The target is DNA-binding protein inhibitor Id-2-like protein: MSHPDIDQLEVLLLFGNDSLRQGIKIHHDARPGLITAARKLHQAGLITAEDGGYLTDLGFEAAEHLSHIQGIIAAPN

The starting binder is a nanobody, numbered sequentially along its chain: QVQLQESGGGLVQAGGSLRLSCAASGSLSDMNSVTWYRQAPGKQREWVATMEDDGEISYASSVEGRFTLSRDNAKNTVYLQMNSLKPEDTAVYYCNLFINFRLYWGQGTQVTVSS

Structure prediction before any mutation:
Amino acid sequence: MSHPDIDQLEVLLLFGNDSLRQGIKIHHDARPGLITAARKLHQAGLITAEDGGYLTDLGFEAAEHLSHIQGIIAAPN
Amino acid sequence: QVQLQESGGGLVQAGGSLRLSCAASGSLSDMNSVTWYRQAPGKQREWVATMEDDGEISYASSVEGRFTLSRDNAKNTVYLQMNSLKPEDTAVYYCNLFINFRLYWGQGTQVTVSS
Repeated sequence: MSHPDIDQLEVLLLFGNDSLRQGIKIHHDARPGLITAARKLHQAGLITAEDGGYLTDLGFEAAEHLSHIQGIIAAPN
Repeated sequence: QVQLQESGGGLVQAGGSLRLSCAASGSLSDMNSVTWYRQAPGKQREWVATMEDDGEISYASSVEGRFTLSRDNAKNTVYLQMNSLKPEDTAVYYCNLFINFRLYWGQGTQVTVSS
């Protein structure tokens, strides 16, 4: 099942949950959904490279908004 | 709040096998995905394999044919069977659960493959 919007959220969450801020590489042979998600996020200016890299300033802002949404939505037990 | 515990790492000679486990403190029935990542010193975290909510499984090309992802629902545990291990597989392996807009990570388990 294709989950293109969920895949973009997954990629943003990967960067936002990396406590070391080491960046992430989405290898060219990763699952296609992650490759597409990274490319779209890069095109939108949220990450520094088509295959990952680091969050941009806009990417950090998006991750903060996602964190606020998570606070409103109850976490699973 | 879900807690994940990886286990099964260790030192193994090239060509050997290991089975990693990722045990969740809660049900996996509502997950979006469970993913294994690995990270070698000085490198970015690398995707290894993902099991999706519909049971579809994908692997990085570097491990396809050698690694097998599976799940035991009764134990809320996901396994990564790693066969034909190579020195290049040496890394800390992390289990990642994506559920209800949240990612949960385990602490990681070290896999070291000697030549």

All structures and binding effects described here come from computation rather than measurement.

## Step 1: Positions 50, 98 and 99

The starting binder is the first template, and it receives Thr50Leu + Phe98Leu + Ile99Leu. Thr50 in CDR2 rests on target Arg31. In CDR3, Phe98 covers target Ile6, Glu10 and Leu13, while Ile99 has no steady partner. Predicted affinity falls. The variant has no reliable pose, and no single swap can be blamed.

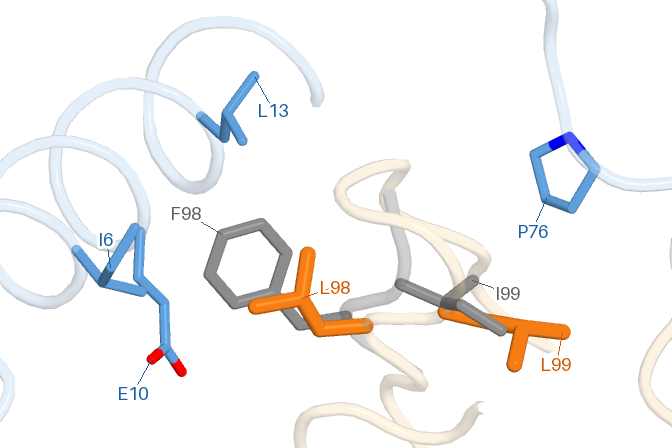
Phe98Leu and Ile99Leu on the template's pose near target Ile6, Glu10, Leu13 and Pro76, with old side chains gray, new ones orange and target residues blue. In every panel, a dashed line is a polar contact in that particular model; only those that persist from model to model count as bonds in the text.

## Step 2: Positions 58, 102 and 103

In Ser58Tyr + Arg102Leu + Leu103Phe, the outgoing serine touches target Arg31, the arginine hydrogen-bonds to the backbone of target Gln70 and Ile73, and the leucine lies on target Leu13 and Leu14. Predicted affinity is essentially unchanged, and the template stays.

Tyr58 still meets Arg31, Leu102 trades hydrogen bonds for packing, and Phe103 reaches target Leu9, Glu10 and Leu13. Binder Phe98 loses Glu10 and Leu13, so gains and losses may cancel.

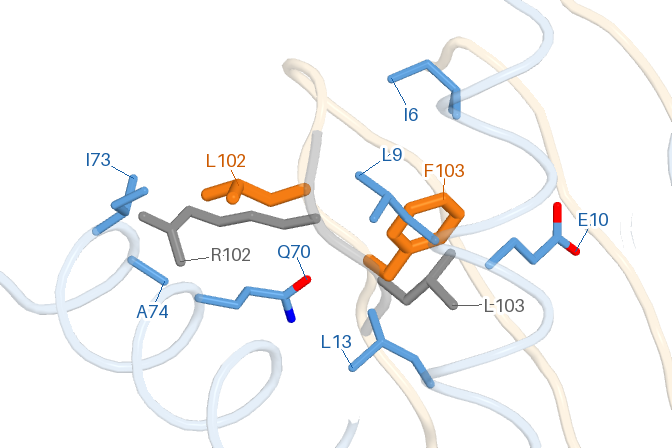
Leu103Phe and Arg102Leu, with the old binder on the new pose, near target Leu9, Glu10, Leu13, Gln70 and Ile73.

## Step 3: Position 103

Leu103Ser replaces the CDR3 side chain lying against target Leu13 and Leu14. The swap is predicted to weaken binding, and no dependable pose emerges. A small, polar serine probably cannot cover these leucines as leucine or phenylalanine can.

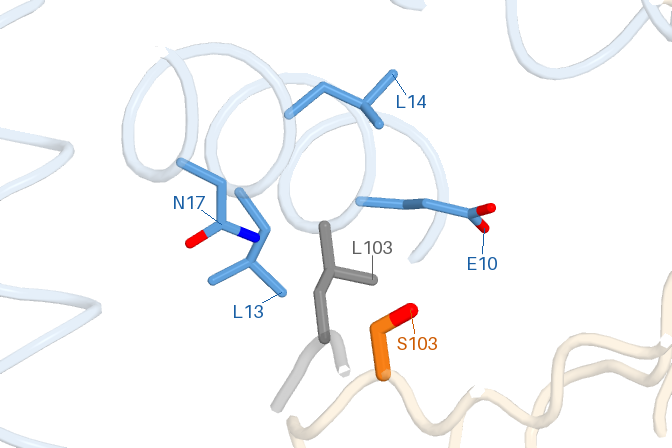
Leu103Ser beside target Glu10, Leu13, Leu14 and Asn17.

## Step 4: Position 101

Phe101Ile alters the CDR3 residue that sits among target Leu9, Leu66, Ile69 and Ile73 and hydrogen-bonds through its backbone to target Gln70. Predicted affinity rises, and this becomes the template.

Ile101 keeps that bond and packs against Gln70. Binder Arg102 gains a backbone bond to target Ala74, and binder Tyr104 meets target Pro76. A smaller hydrophobic side chain may let the loop settle more comfortably.

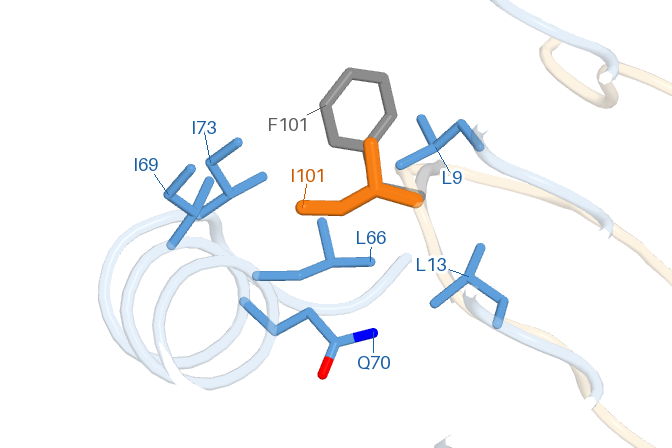
Phe101Ile among target Leu9, Leu66, Ile69, Gln70 and Ile73.

## Step 5: Position 98

Phe98Tyr adds a hydroxyl to the ring facing target Ile6, Glu10 and Leu13. It is predicted to destabilize the complex severely, leaving no trustworthy pose. The site may lack room for the hydroxyl, or bury it without a partner.

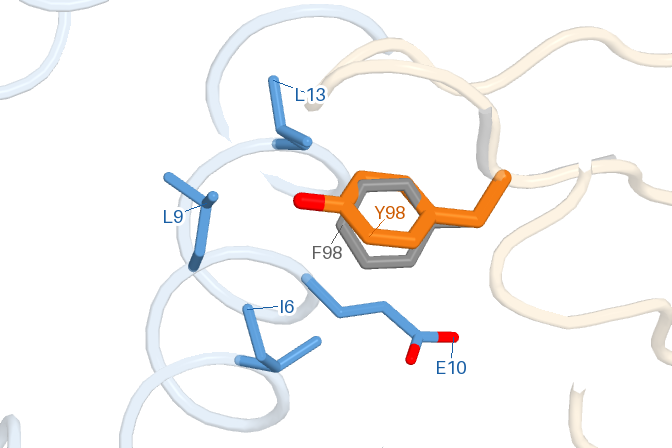
Phe98Tyr on the template's pose, near target Ile6, Leu9, Glu10 and Leu13.

## Step 6: Positions 28, 53 and 98

Leu28Ile + Asp53Ser + Phe98Leu changes a CDR1 leucine with no steady contact, a CDR2 aspartate grazing target Met1, and the ring on target Ile6, Glu10 and Leu13. The set is computed to be strongly unfavorable. The pose is uncertain; lost ring packing could contribute, but so could altered loop shapes.

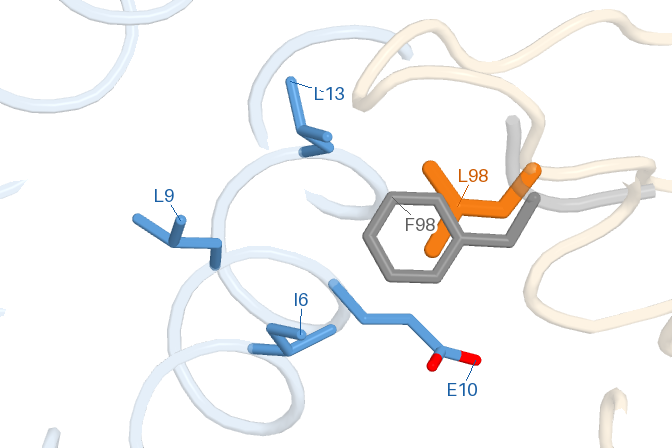
Phe98Leu beside target Ile6, Leu9, Glu10 and Leu13.

## Step 7: Positions 33, 58 and 98

Ser33Arg + Ser58Glu + Phe98Leu replaces the same ring and two serines: Ser33 in CDR1 brushes target Glu10, and Ser58 brushes target Arg31. Together the swaps are predicted to strengthen binding, and all three enter the template.

Arg33 packs on target Ile6 and forms salt bridges with target Asp7 and Glu10, despite the like charge of Arg31 nearby. Glu58 lies against Arg31, while Leu98 only skims the ring's former partners. The salt bridges are a plausible source of the gain, though no swap is isolated. Leucine at 98 is evidently tolerated in this setting.

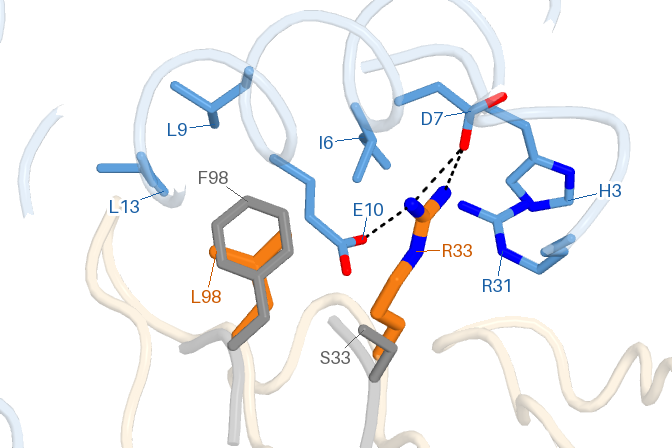
Ser33Arg and Phe98Leu near target Ile6, Asp7, Glu10, Leu13 and Arg31.

## Step 8: Positions 33, 54 and 56

Arg33Lys + Asp54Thr + Glu56Asn changes the arginine bridging target Asp7 and Glu10 and two CDR2 acids at the edge of target His3. Predicted affinity drops.

Lys33 keeps both salt bridges and Thr54 meets His3, but binder Glu52 now lies near the like-charged Asp7 while pairing with target Arg31. Positive charge at 33 is apparently not sufficient; arginine's broader head group or the two acids may matter.

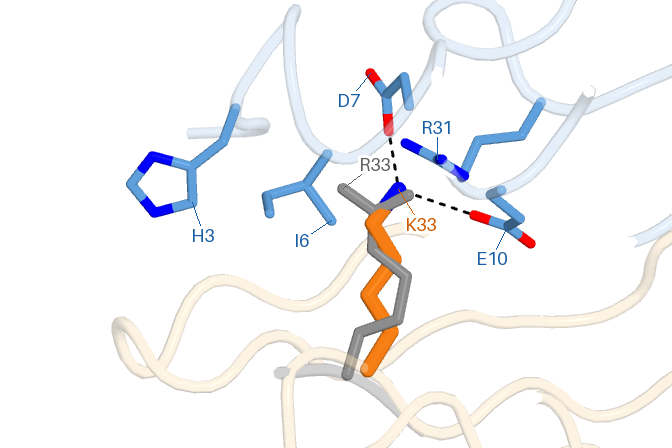
Arg33Lys near target His3, Ile6, Asp7, Glu10 and Arg31.

## Step 9: Positions 33, 50 and 56

With Arg33Gln + Thr50Ile + Glu56Asp, the swaps fall on residues facing the target's Asp7/Glu10 pair, Arg31 and, faintly, His3. They are predicted to impair binding greatly, and the pose is unresolved. Neutral glutamine cannot form salt bridges, a likely cost, though the other swaps may add to it.

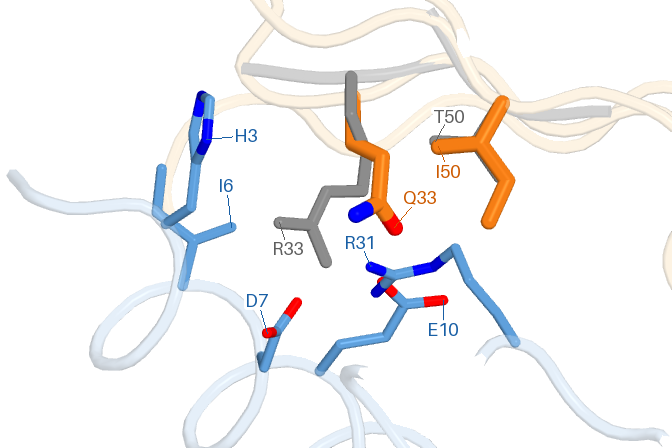
Arg33Gln and Thr50Ile on the template's pose, near target Asp7, Glu10 and Arg31.

## Step 10: Positions 33, 54 and 100

Arg33Asn + Asp54Glu + Asn100Ser again replaces the bridging arginine, along with an aspartate grazing target His3 and a CDR3 asparagine on target Pro76. Predicted affinity falls steeply, with no convincing pose. Asparagine lacks both the charge and the reach of arginine, which may explain part of the loss.

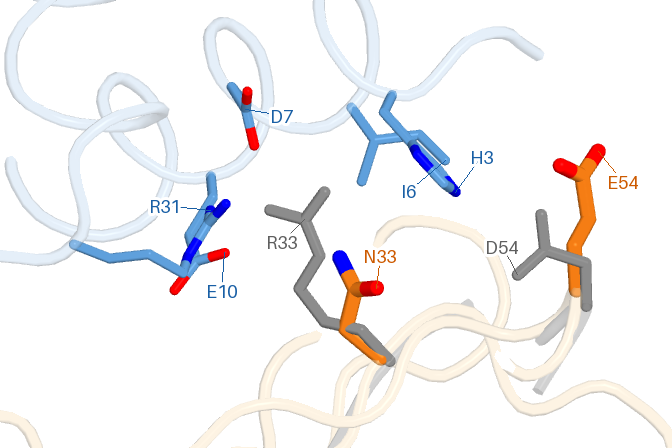
Arg33Asn and Asp54Glu on the template's pose, near target His3, Asp7 and Glu10.

## Step 11: Position 100

Asn100Leu tests the residue on target Pro76 by itself. The swap is computed to be unfavorable. Leu100 only grazes target Leu9, and its binder neighbor Ile101 exchanges Leu9 for target Ile69. Asparagine may help shape the loop in a way leucine cannot.

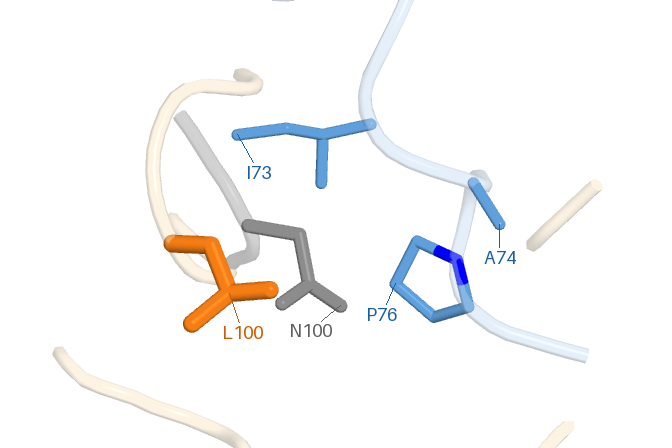
Asn100Leu near target Ile73, Ala74 and Pro76.

## Step 12: Positions 33, 50 and 100

Arg33Glu + Thr50Ile + Asn100Gly reverses the charge facing target Asp7 and Glu10 and changes the residues on target Arg31 and Pro76. A large fall in predicted affinity follows, and the binder cannot be placed reliably. Glutamate would be expected to repel the two acids, although its share of the loss is unknown.

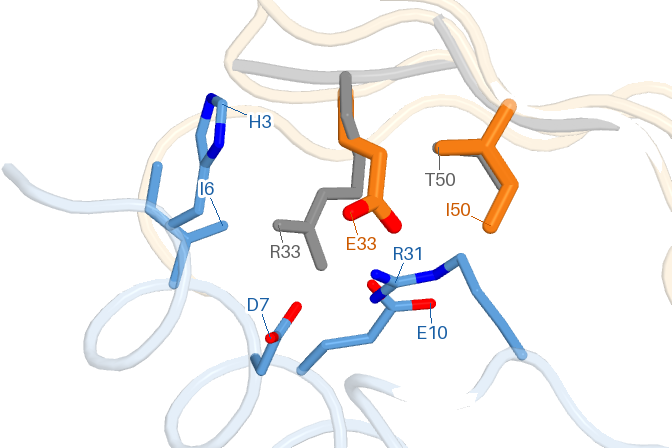
Arg33Glu and Thr50Ile on the template's pose, near target Asp7, Glu10 and Arg31.

## Step 13: Positions 32, 52 and 102

Before Asn32Trp + Glu52Met + Arg102Tyr, binder Asn32 touches target Ile6, Glu52 touches target His3, and Arg102 bonds to the backbone of target Gln70 and Ile73. Predicted affinity holds about level, so the template is kept.

Trp32 finds no steady partner, and Met52 moves to target Arg31. Tyr102 preserves the bonds and adds one to target Ala74, suggesting that this position does not require arginine.

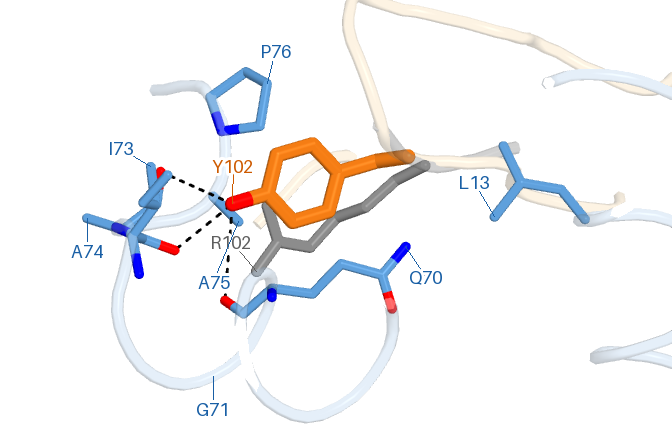
Arg102Tyr beside target Gln70, Ile73, Ala74, Ala75 and Pro76.

## Step 14: Positions 100, 101 and 104

Asn100Leu + Ile101Gln + Tyr104Leu reworks CDR3, where Asn100 touches target Pro76, Ile101 packs against target Leu9, Leu66 and Gln70, and Tyr104 skims target Ala75 and Pro76. The combination is predicted to weaken binding sharply, with no credible pose. Leu100 already carries a predicted penalty, and a polar glutamine among the target's leucines probably deepens it.

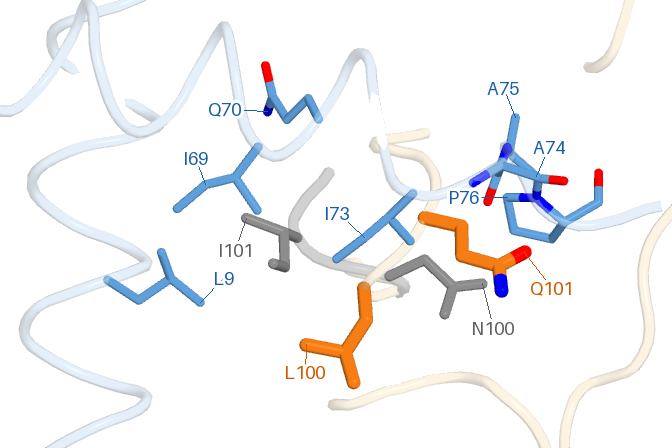
Ile101Gln and Asn100Leu on the template's pose, near target Leu9, Ile69, Gln70, Ile73 and Pro76.

## Step 15: Positions 98, 99 and 103

Leu98Arg + Ile99Val + Leu103Phe changes the residue skimming target Ile6, Glu10 and Leu13, the one on target Pro76, and the one on target Leu13 and Leu14. This is predicted to destabilize the complex greatly, and no firm pose results. Since step 2 tolerated Phe103, suspicion falls more on arginine's charge in a largely nonpolar site, though the swaps cannot be separated.

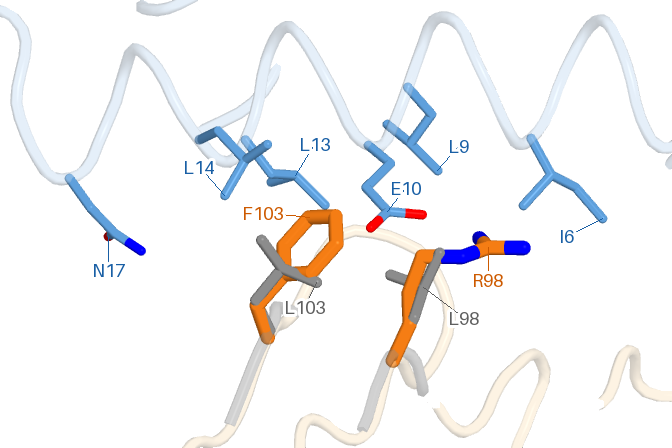
Leu103Phe and Leu98Arg on the template's pose, near target Ile6, Glu10, Leu13 and Leu14.

## Step 16: Positions 30, 101 and 102

Asp30Gly + Ile101Leu + Arg102Glu replaces a CDR1 aspartate with no steady contact, the isoleucine on target Leu9, Leu66 and Gln70, and the arginine bonded to the target backbone. The trio is predicted to improve binding and becomes the template.

Leu101 contacts target Leu9, Leu66, Ile69 and Ile73, as phenylalanine did but with less bulk, and keeps the backbone bond to Gln70. Glu102 merely packs on Gln70, and Gly30 stays clear of the target. Binder Met31 now meets target Ile6, while binder Arg33 and Asp54 hydrogen-bond to target His3. Better fit at 101 and a resettled CDR1 could both contribute.

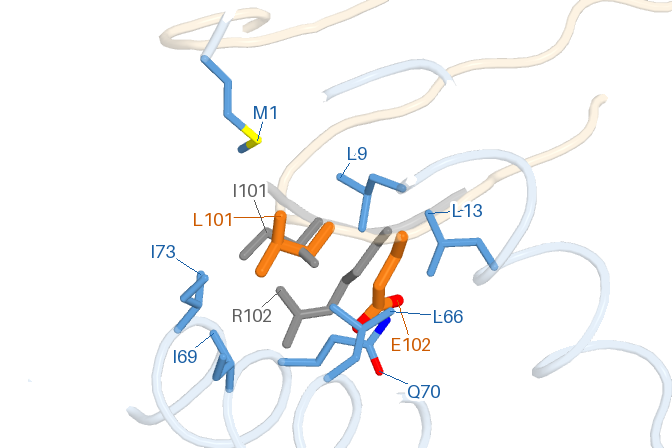
Ile101Leu and Arg102Glu among target Leu9, Leu66, Ile69, Gln70 and Ile73.

## Step 17: Position 31

Met31Ile exchanges the CDR1 side chain resting on target Ile6. Predicted affinity plunges. Ile31 makes no steady contact, perhaps because it is shorter and stiffer than methionine. That lost contact hardly explains so large a fall, and branching near the backbone may also disturb the loop.

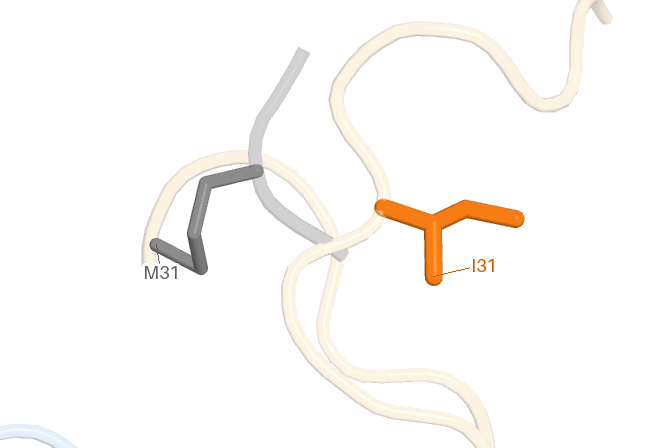
Met31Ile, with the old binder on the new pose and no target residue near enough to draw.

## Step 18: Position 100

Asn100Leu is applied to the current template, where the asparagine touches target Ile73. It is predicted to impair binding. Leu100 keeps that contact, but binder Met31 loses target Ile6, and binder Leu98 loses target Glu10 and Leu13. As in step 11, the cost seems to pass through neighboring residues.

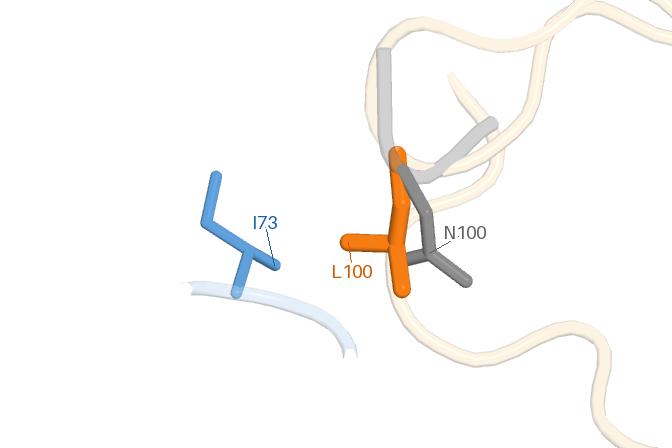
Asn100Leu beside target Ile73.

## What the target favors

The best design is the template from step 16: QVQLQESGGGLVQAGGSLRLSCAASGSLSGMNRVTWYRQAPGKQREWVATMEDDGEIEYASSVEGRFTLSRDNAKNTVYLQMNSLKPEDTAVYYCNLLINLELYWGQGTQVTVSS

It differs from the start by Asp30Gly + Ser33Arg + Ser58Glu + Phe98Leu + Phe101Leu + Arg102Glu. Its predicted binding is far stronger, and its modelled interface is moderately confident.

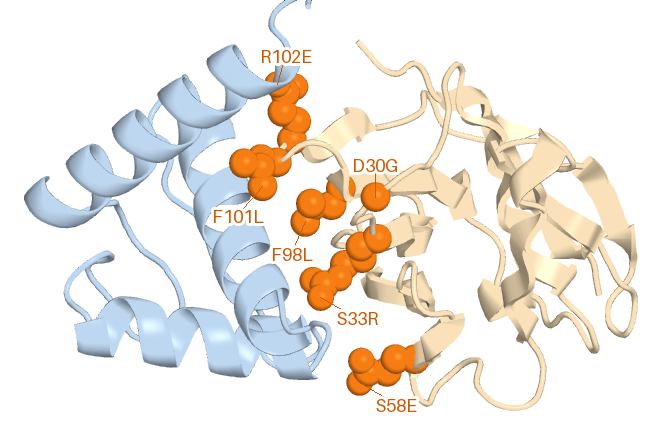
The final complex, with the target pale blue, the binder pale orange and side chains that differ from the start as orange spheres.

The predictions favor nonpolar CDR3 side chains against the target's helices: an aliphatic residue at 101 among Leu9, Leu66, Ile69 and Ile73, with its backbone bonded to Gln70; leucine or phenylalanine at 103 by Leu13; and, with the final neighbors, leucine at 98. They also favor binder Arg33 opposite target Asp7 and Glu10, flexible Met31 on target Ile6, and Asn100 within CDR3. Around this core, binder Asp54 and Glu56 hydrogen-bond to target His3, and binder Trp47, Thr50 and Glu58 pack against target Arg31. Binder position 102 appears permissive.

The clearest binder swaps to avoid, each computed to be unfavorable alone, introduce Tyr98, Ile31, Leu100 or Ser103. With less certainty, because they came in combinations, the predictions also disfavor replacing Arg33 or Thr50, placing a charge at 98, and making 101 polar.